# A Greasy Groove with Few Charges: Redesigning a Minibinder against a GntR C-terminal Domain

The target is a GntR C-terminal domain-containing protein from Mycobacteriales. GntR proteins are bacterial transcription regulators, and this domain typically senses small molecules. The binder is a 90-residue minibinder.

Target sequence: MLDLVDFRLVVEPGAAAMAARDATLEQRQKLLDTVKSEANDTVQHSLQFHRELGVATNNGFMRTILTALHAVLEWQTKPQILSDYDQAESGAAHLAIAKAVSAGHATKAERLMREHLEQFRQVLEREGRLDDPIVPRPDADSAIQMPSSAWY

Starting binder sequence: SEPDELLKEARERSKKIEDLVDKSEENSFLNEFIKEFAKFMFKLIKKAVKQVKKDDDDDDDDDDDDDEYIIAFIKEPLEPLKEMVELFKQ

A model of the two together, with the target as the first chain:
Amino acid sequence: MLDLVDFRLVVEPGAAAMAARDATLEQRQKLLDTVKSEANDTVQHSLQFHRELGVATNNGFMRTILTALHAVLEWQTKPQILSDYDQAESGAAHLAIAKAVSAGHATKAERLMREHLEQFRQVLEREGRLDDPIVPRPDADSAIQMPSSAWY
Amino acid sequence: SEPDELLKEARERSKKIEDLVDKSEENSFLNEFIKEFAKFMFKLIKKAVKQVKKDDDDDDDDDDDDDEYIIAFIKEPLEPLKEMVELFKQ
Repeated sequence: MLDLVDFRLVVEPGAAAMAARDATLEQRQKLLDTVKSEANDTVQHSLQFHRELGVATNNGFMRTILTALHAVLEWQTKPQILSDYDQAESGAAHLAIAKAVSAGHATKAERLMREHLEQFRQVLEREGRLDDPIVPRPDADSAIQMPSSAWY
Repeated sequence: SEPDELLKEARERSKKIEDLVDKSEENSFLNEFIKEFAKFMFKLIKKAVKQVKKDDDDDDDDDDDDDEYIIAFIKEPLEPLKEMVELFKQ
């Protein structure tokens, strides 16, 4: 988990800044709509927010990188590391980022994404989960099991 | 074996991406991110292949299901390595 969080800290703040500069009006509105809906269904809309952020960069390389990172995160088998409180904190961060992107505030969007990922790192550290493997462990009682869609 | 073939493909594509970035006339701020992404995806695939090979010594039926699950996971980071190479052709 530590290597994955560290890589996200390298890439995702820059992606937020890029989206703030380059997103179309429609992409900005879609980000805002997604984060407003997140309060009602945080897992599904959190995944959608990150996919839409990648599209909003309007760069095929950045979109490909972000899509891959979040696909790997979907394969995590430990979604319960986020309490209701931590889910609400994540949703508030996504809303703040989406507002900064929509307003074209690239430096602010970058800072807010970095702070969000640092907070996520701190949650994992508090829960003793930073050393968790990123290669998934299947359920021993299941033949084949798709990863949980719980997302941070 | 399938895990070895997937690892070989990942290595080749990761190296191809790094070479393409180094030869690119475009001096994009993304070049460093693209290279680090290719390295990270390859590292992830290598760890997953090692896990599959480590489990082969066990006669437990659950190992066969674990291998299929981990092999399906390997294909997730391999697909964006493929897509990344194709993006340089455009």

The site poses a familiar chemical problem. The target offers helices lined with F7, V10, F61, I65, A68, V72 and W75, beside a loop carrying I134, V135, P136 and P138. Such a surface rewards nonpolar contact but gives little to steer by, since charges such as the target's D3 and R63 are sparse. The binder answers with two helices. Helix 2 presents F33, F37, F40 and L44; helix 3 presents Y69, F73, E83, L87 and F88. Structures and binding effects here are all computed, not measured, and may be wrong.

The starting design is the first template, and each round is compared with the template of the moment.

## Round 1: D62N+Y69E

D62N+Y69E may render the binder far less potent at binding the target than the template, by prediction. On helix 3, the binder's Y69 packs against the target's W75, P136, P138 and Q145, while D62 has no steady contact. After the change, neither residue has a dependable modelled position. A negative charge probably suits this aromatic and proline-rich patch poorly, though the paired design cannot assign the loss. The template stays.

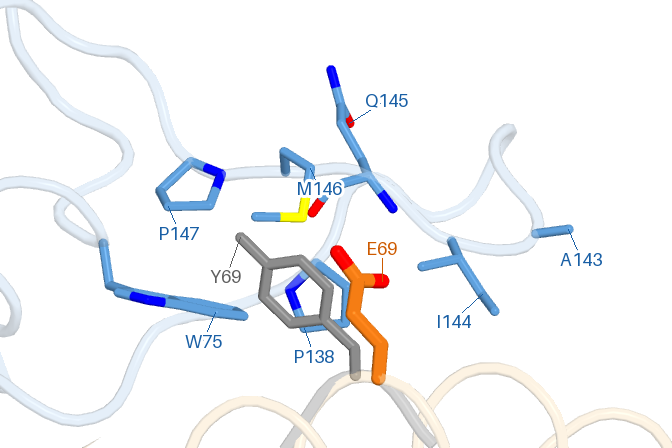
Y69E laid onto the earlier design's pose, with the old side chain gray, the new one orange and target residues including W75, P138 and Q145 blue. Here and below, any dashes link polar atoms that lie close in one sampled model; the text goes by what most predictions agree on, which may be fewer bonds.

## Round 2: D65S+Y69W

Owing to D65S+Y69W, the complex is predicted to weaken severely. Yet W69 still packs on the target's W75, P136 and P138, exchanging Q145 for M146, and residue 65 has no steady contact before or after. Elsewhere, the binder's D55 gains a salt bridge to the target's R137, while D66 loses P138 and F73 loses V72. These contacts do not explain so large a drop, and neither replacement can be singled out. The template is unchanged.

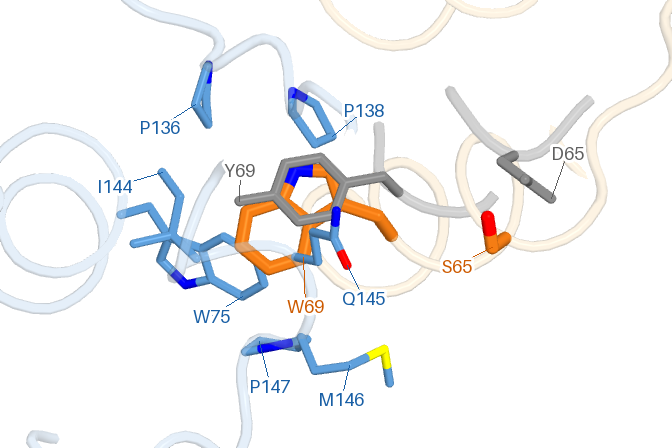
Y69W and D65S beside target residues including W75, P136, P138 and M146.

## Round 3: Y69Q

Adding Y69Q to the binder should make predicted binding much weaker. This replacement stands alone, so the loss belongs to position 69. The tyrosine's contacts with the target's W75, P136, P138 and Q145 give way to a glutamine that the model cannot place reliably. A likely reason is that a polar side chain without a ring is a poor partner for this patch. The template carries on with Y69.

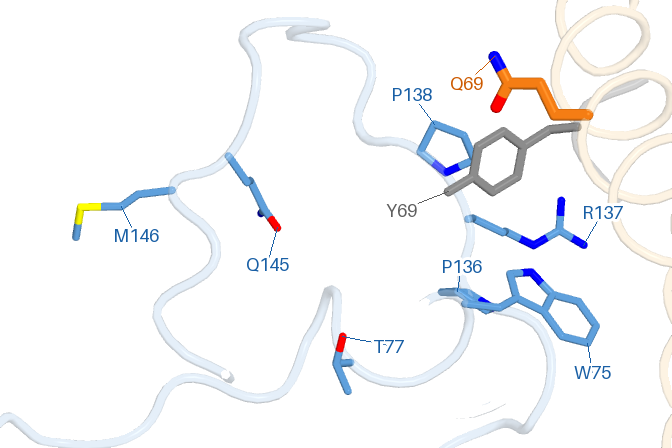
Y69Q near target residues including W75, P136, P138 and Q145.

## Round 4: K47F+F88Y

It is K47F+F88Y that is being evaluated, and the resulting binder is predicted to be a far looser binder of the target than the template. On helix 2, K47 only grazes the target's V135; near the end of helix 3, F88 packs on the target's F61. Neither new side chain settles convincingly. The pair swaps a charge for a ring at one site and adds a polar hydroxyl at the other, and nothing here separates their effects. Neither is kept.

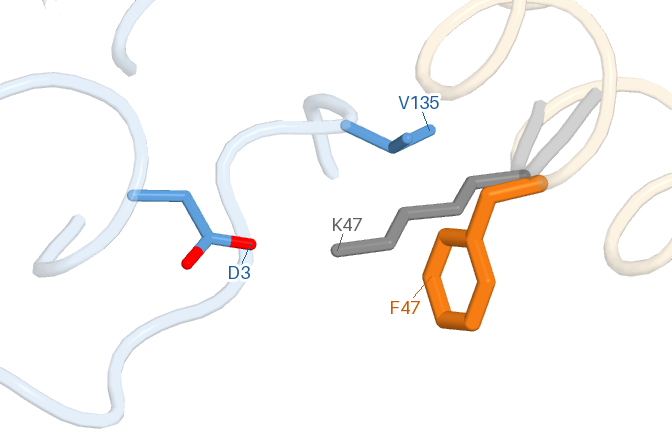
K47F laid onto the earlier design's pose, with target residues D3 and V135.

## Round 5: L87Y+F88Y

L87Y+F88Y may render the binder far less potent at binding the target than the template, again by prediction. In the template, helix 3 sets L87 against the target's G60 and F61, with F88 also on F61. Both tyrosines lack a trustworthy placement. Added polarity beside F61 may be part of the cost, but the two replacements share the result. The template remains as it was.

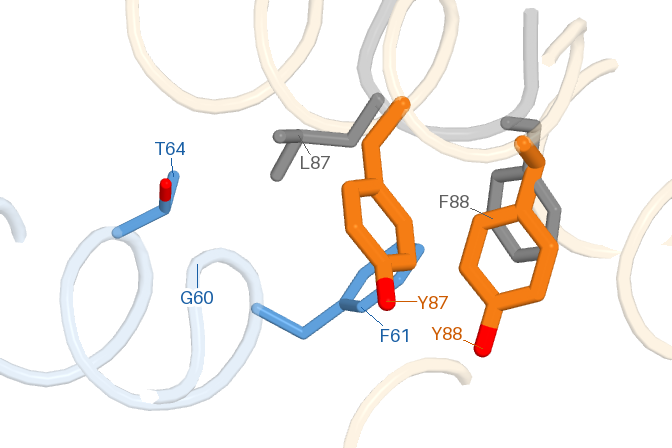
L87Y and F88Y laid onto the earlier design's pose, with target residues G60, F61 and T64.

## Round 6: E83Y

Owing to E83Y, the complex is predicted to weaken severely. The binder's E83, on helix 3, forms a salt bridge with the target's R63 and packs on T64. Tyrosine carries no negative charge to pair with R63, and its position is uncertain in the model. Losing that charge pairing is the likeliest reason, and no second replacement clouds the reading. E83 stays in the template.

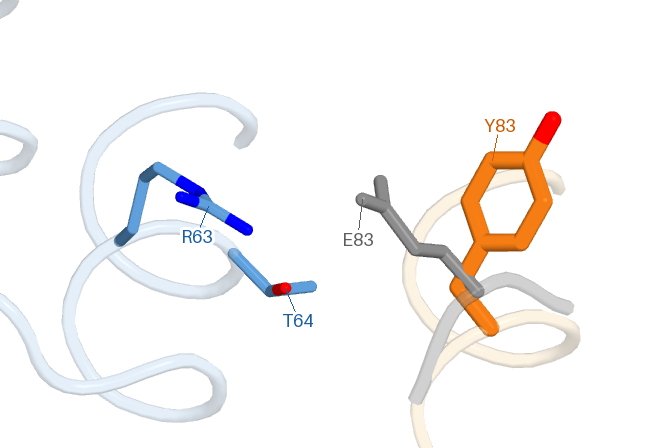
E83Y beside target residues R63 and T64.

## Round 7: L44V+P80H

Adding L44V+P80H to the binder should make binding tighter, according to the prediction. On helix 2, L44 touches the target's V72 and I134; the smaller V44 keeps only I134. On helix 3, P80 packs on the target's A68, and H80 reaches T67 as well. The binder's E36 also gains F7, while F73 loses V135. The larger histidine may help by covering more surface, but the replacements arrive together and their shares are unknown. Both enter the new template.

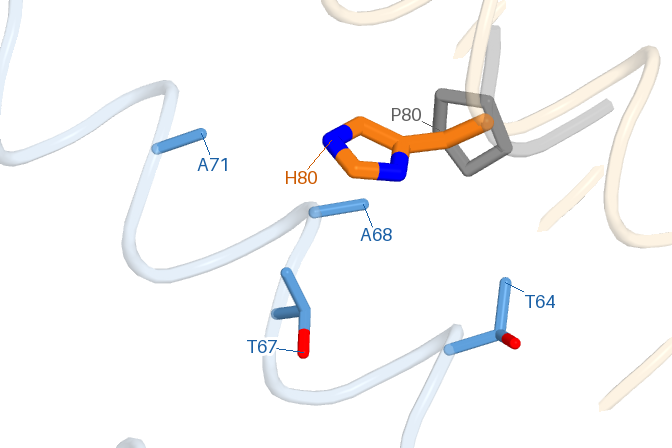
P80H among target residues T64, T67, A68 and A71.

## Round 8: D66N

It is D66N that is being evaluated, and the resulting binder is predicted to be about as tight a binder of the target as the template. Early in helix 3, D66 packs on the target's P138, and N66 does the same. The side chains are similar in size, and the negative charge seems to matter little here. D66 is retained.

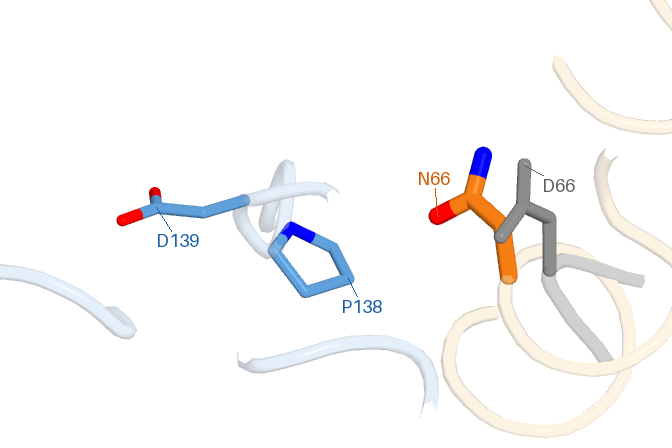
D66N with target residues P138 and D139.

## Round 9: A72D+L87Q

A72D+L87Q may render the binder far less potent at binding the target than the template, the model suggests. Both positions lie on helix 3, where A72 packs on the target's W75 and L87 on G60 and F61. Neither replacement finds a firm place. Each puts a polar or charged group where a nonpolar one had faced the target, a plausible reason for the loss, though the blame cannot be divided. The template is not altered.

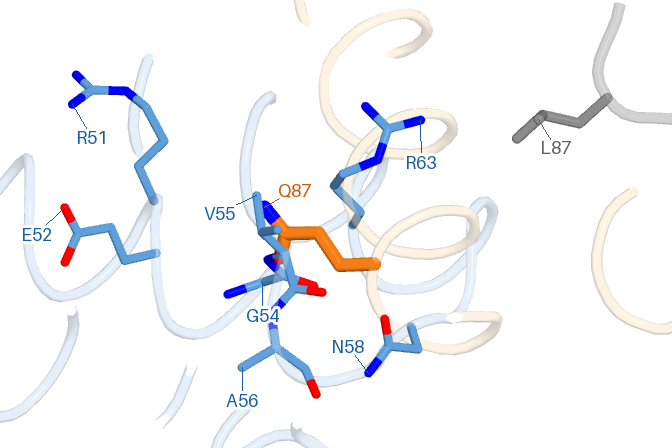
L87Q laid onto the earlier design's pose, near target residues including R51, N58 and R63.

## Round 10: L87A

Owing to L87A, the complex is predicted to weaken severely. Here position 87 is tested alone. Alanine is nonpolar like leucine but much smaller, and the model no longer shows a reliable contact with the target's G60 and F61. Lost bulk is the simplest inference: being nonpolar is not enough at this position. L87 stays.

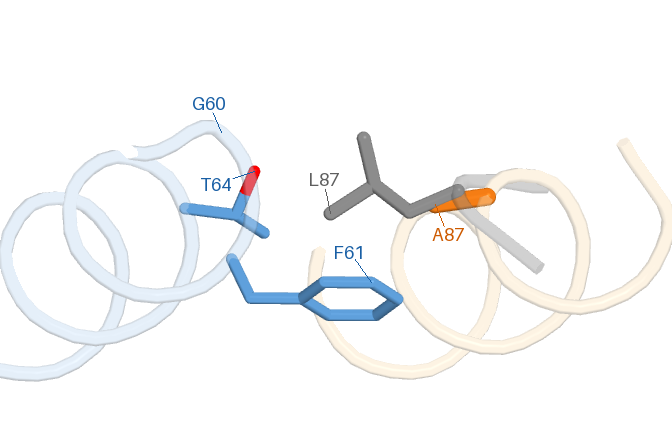
L87A beside target residues G60, F61 and T64.

## Round 11: V44A

Adding V44A to the binder should make predicted binding much weaker. V44 packs on the target's I134, whereas A44 merely brushes I134 and V135. The binder's M41 gains A68, but D66 loses P138 and Y69 loses both P136 and P138. Alanine is probably too small to hold the loop side of the interface. The template keeps V44.

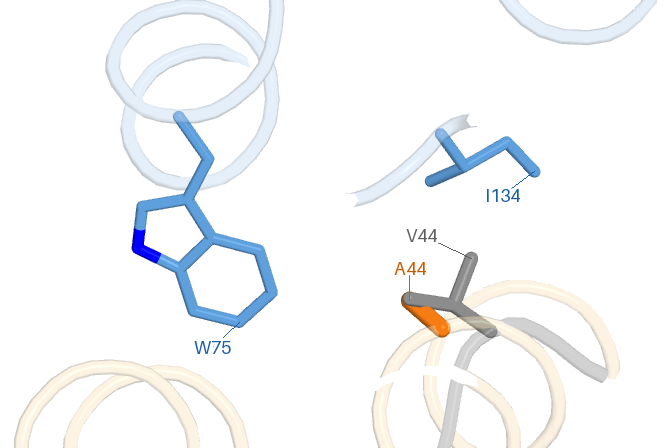
V44A with target residues W75 and I134.

## Round 12: F33A

It is F33A that is being evaluated, and the resulting binder is predicted to be a tighter binder of the target than the template. On helix 2, F33 packs on the target's V10, V11 and M62; A33 makes only light contact with V11, M62 and I65. Meanwhile the binder's F29 gains V11, G14 and M62, although F40 loses L69 and L87 loses G60. The smaller side chain may make room for F29 to take over. F33A joins L44V and P80H in the template.

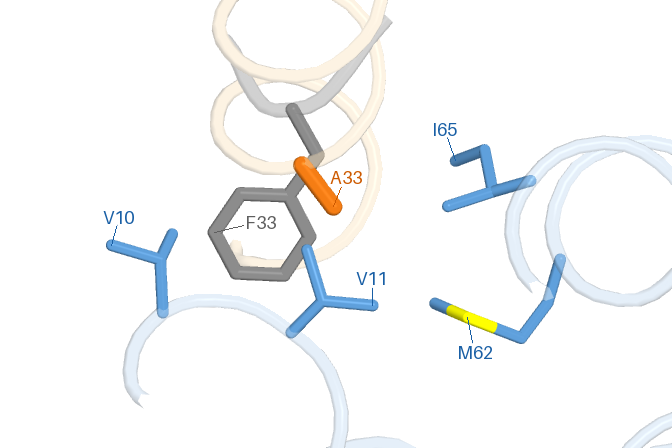
F33A among target residues V10, V11, M62 and I65.

## Round 13: Q51W

Q51W may render the binder about equally potent at binding the target, compared with the template, by prediction. At the end of helix 2, Q51 has no steady contact, while W51 packs on the target's P133 and R137. Other contacts shift: F40 gains V72, F73 gains V135, and V44 trades I134 for W75, but Y69 loses W75 and P136. The new contacts may simply be offset by those losses. Q51 is kept.

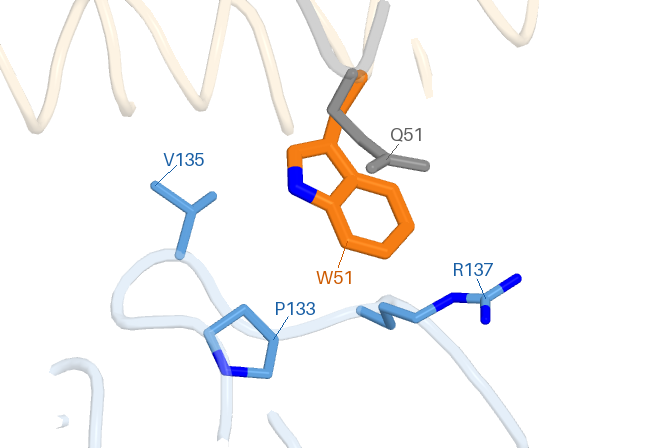
Q51W with target residues P133, V135 and R137.

## Round 14: I70L+F88L

Owing to I70L+F88L, the complex is predicted to stay about as strong as before. Both sites are on helix 3. I70 packs on the target's V135, which L70 touches only lightly along with P136; L88 keeps the contact with F61 that F88 had. D66 loses P138. Both replacements remain nonpolar, which may be why the pair is tolerated. Neither is adopted.

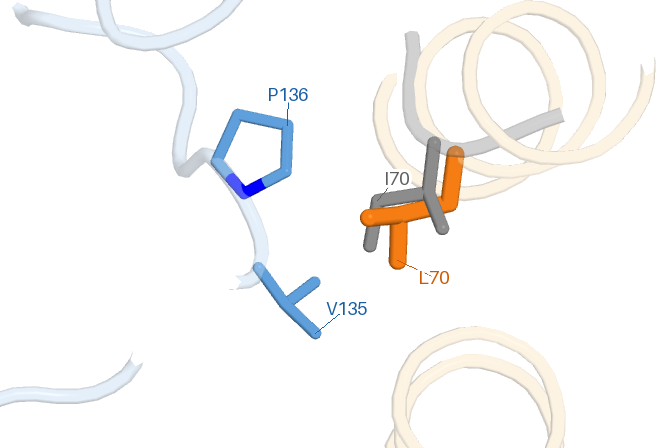
I70L beside target residues V135 and P136.

## Round 15: L30H+E76F

Adding L30H+E76F to the binder should make predicted binding weaker. On helix 2, L30 packs on the target's N59, F61 and M62, and H30 keeps only M62. On helix 3, E76 hydrogen-bonds to the target's W75, while F76 packs on A71 instead. Y69 gains M146. The lost contacts may outweigh the gains, but the pair hides which replacement costs more. The template holds.

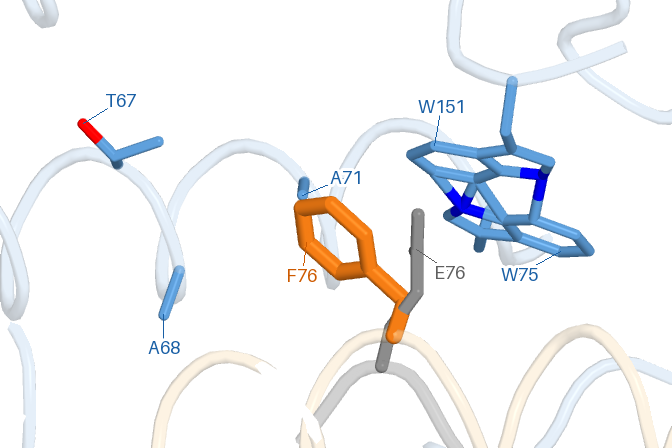
E76F near target residues T67, A68, A71, W75 and W151.

## Round 16: E26L

It is E26L that is being evaluated, and the resulting binder is predicted to be about as tight a binder of the target as the template. E26 lies in a loop without steady contact; L26 packs on the target's F61. However, L30 loses F61 as F73 gains V135, so the nonpolar gain may be largely an exchange. E26 remains.

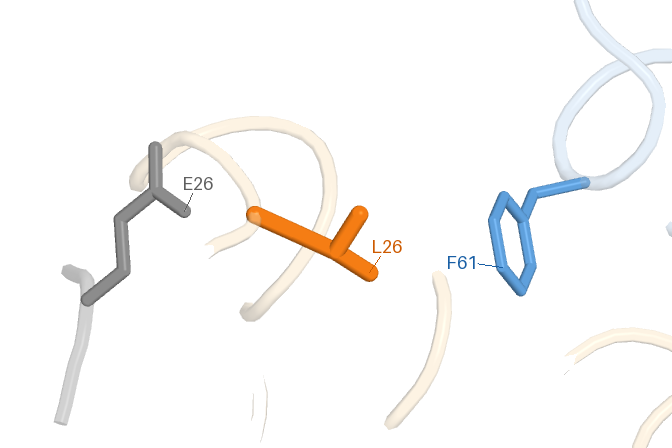
E26L beside target residue F61, with the old binder laid onto the new pose.

## The best design: L44V+P80H+F33A

The best design is the template from round 12, predicted to bind far more tightly than the starting design.

Final binder sequence: SEPDELLKEARERSKKIEDLVDKSEENSFLNEAIKEFAKFMFKVIKKAVKQVKKDDDDDDDDDDDDDEYIIAFIKEPLEHLKEMVELFKQ

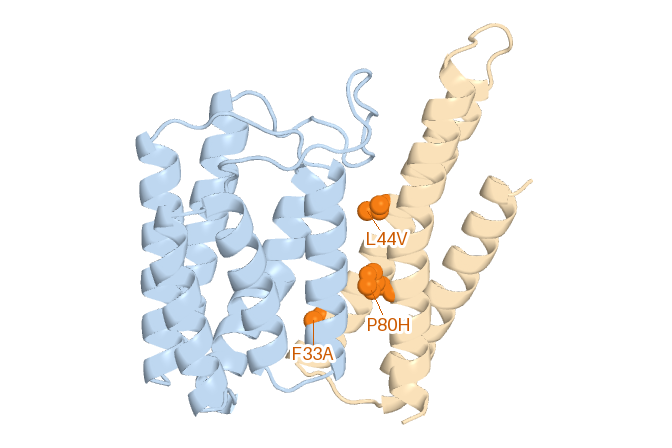
The whole final complex, with the target pale blue, the binder pale orange and the side chains that differ from the start as orange spheres.

## What this target wants from a binder

The predictions favor a nonpolar helix 2 fitted by size. Position 44 needs more bulk than alanine to hold the target's I134, and valine serves. Position 33 does better small, with F29 covering V11, G14 and M62.

On helix 3, they favor keeping Y69 against W75 and the prolines: glutamine fails alone, while glutamate and tryptophan fail only in pairs. L87 needs its bulk near F61; alanine fails alone. At position 88, leucine is tolerated in a pair, whereas tyrosine appears only in failing pairs, so polarity there is suspect, not proven harmful. E83 should keep its negative charge for the target's R63. H80 is worth keeping, though its benefit is never separated from that of L44V.

What to avoid, on these predictions, is trimming V44 or L87 to alanine, or giving up the charge at E83. New contacts at the edges, as with Q51W and E26L, bring no clear gain.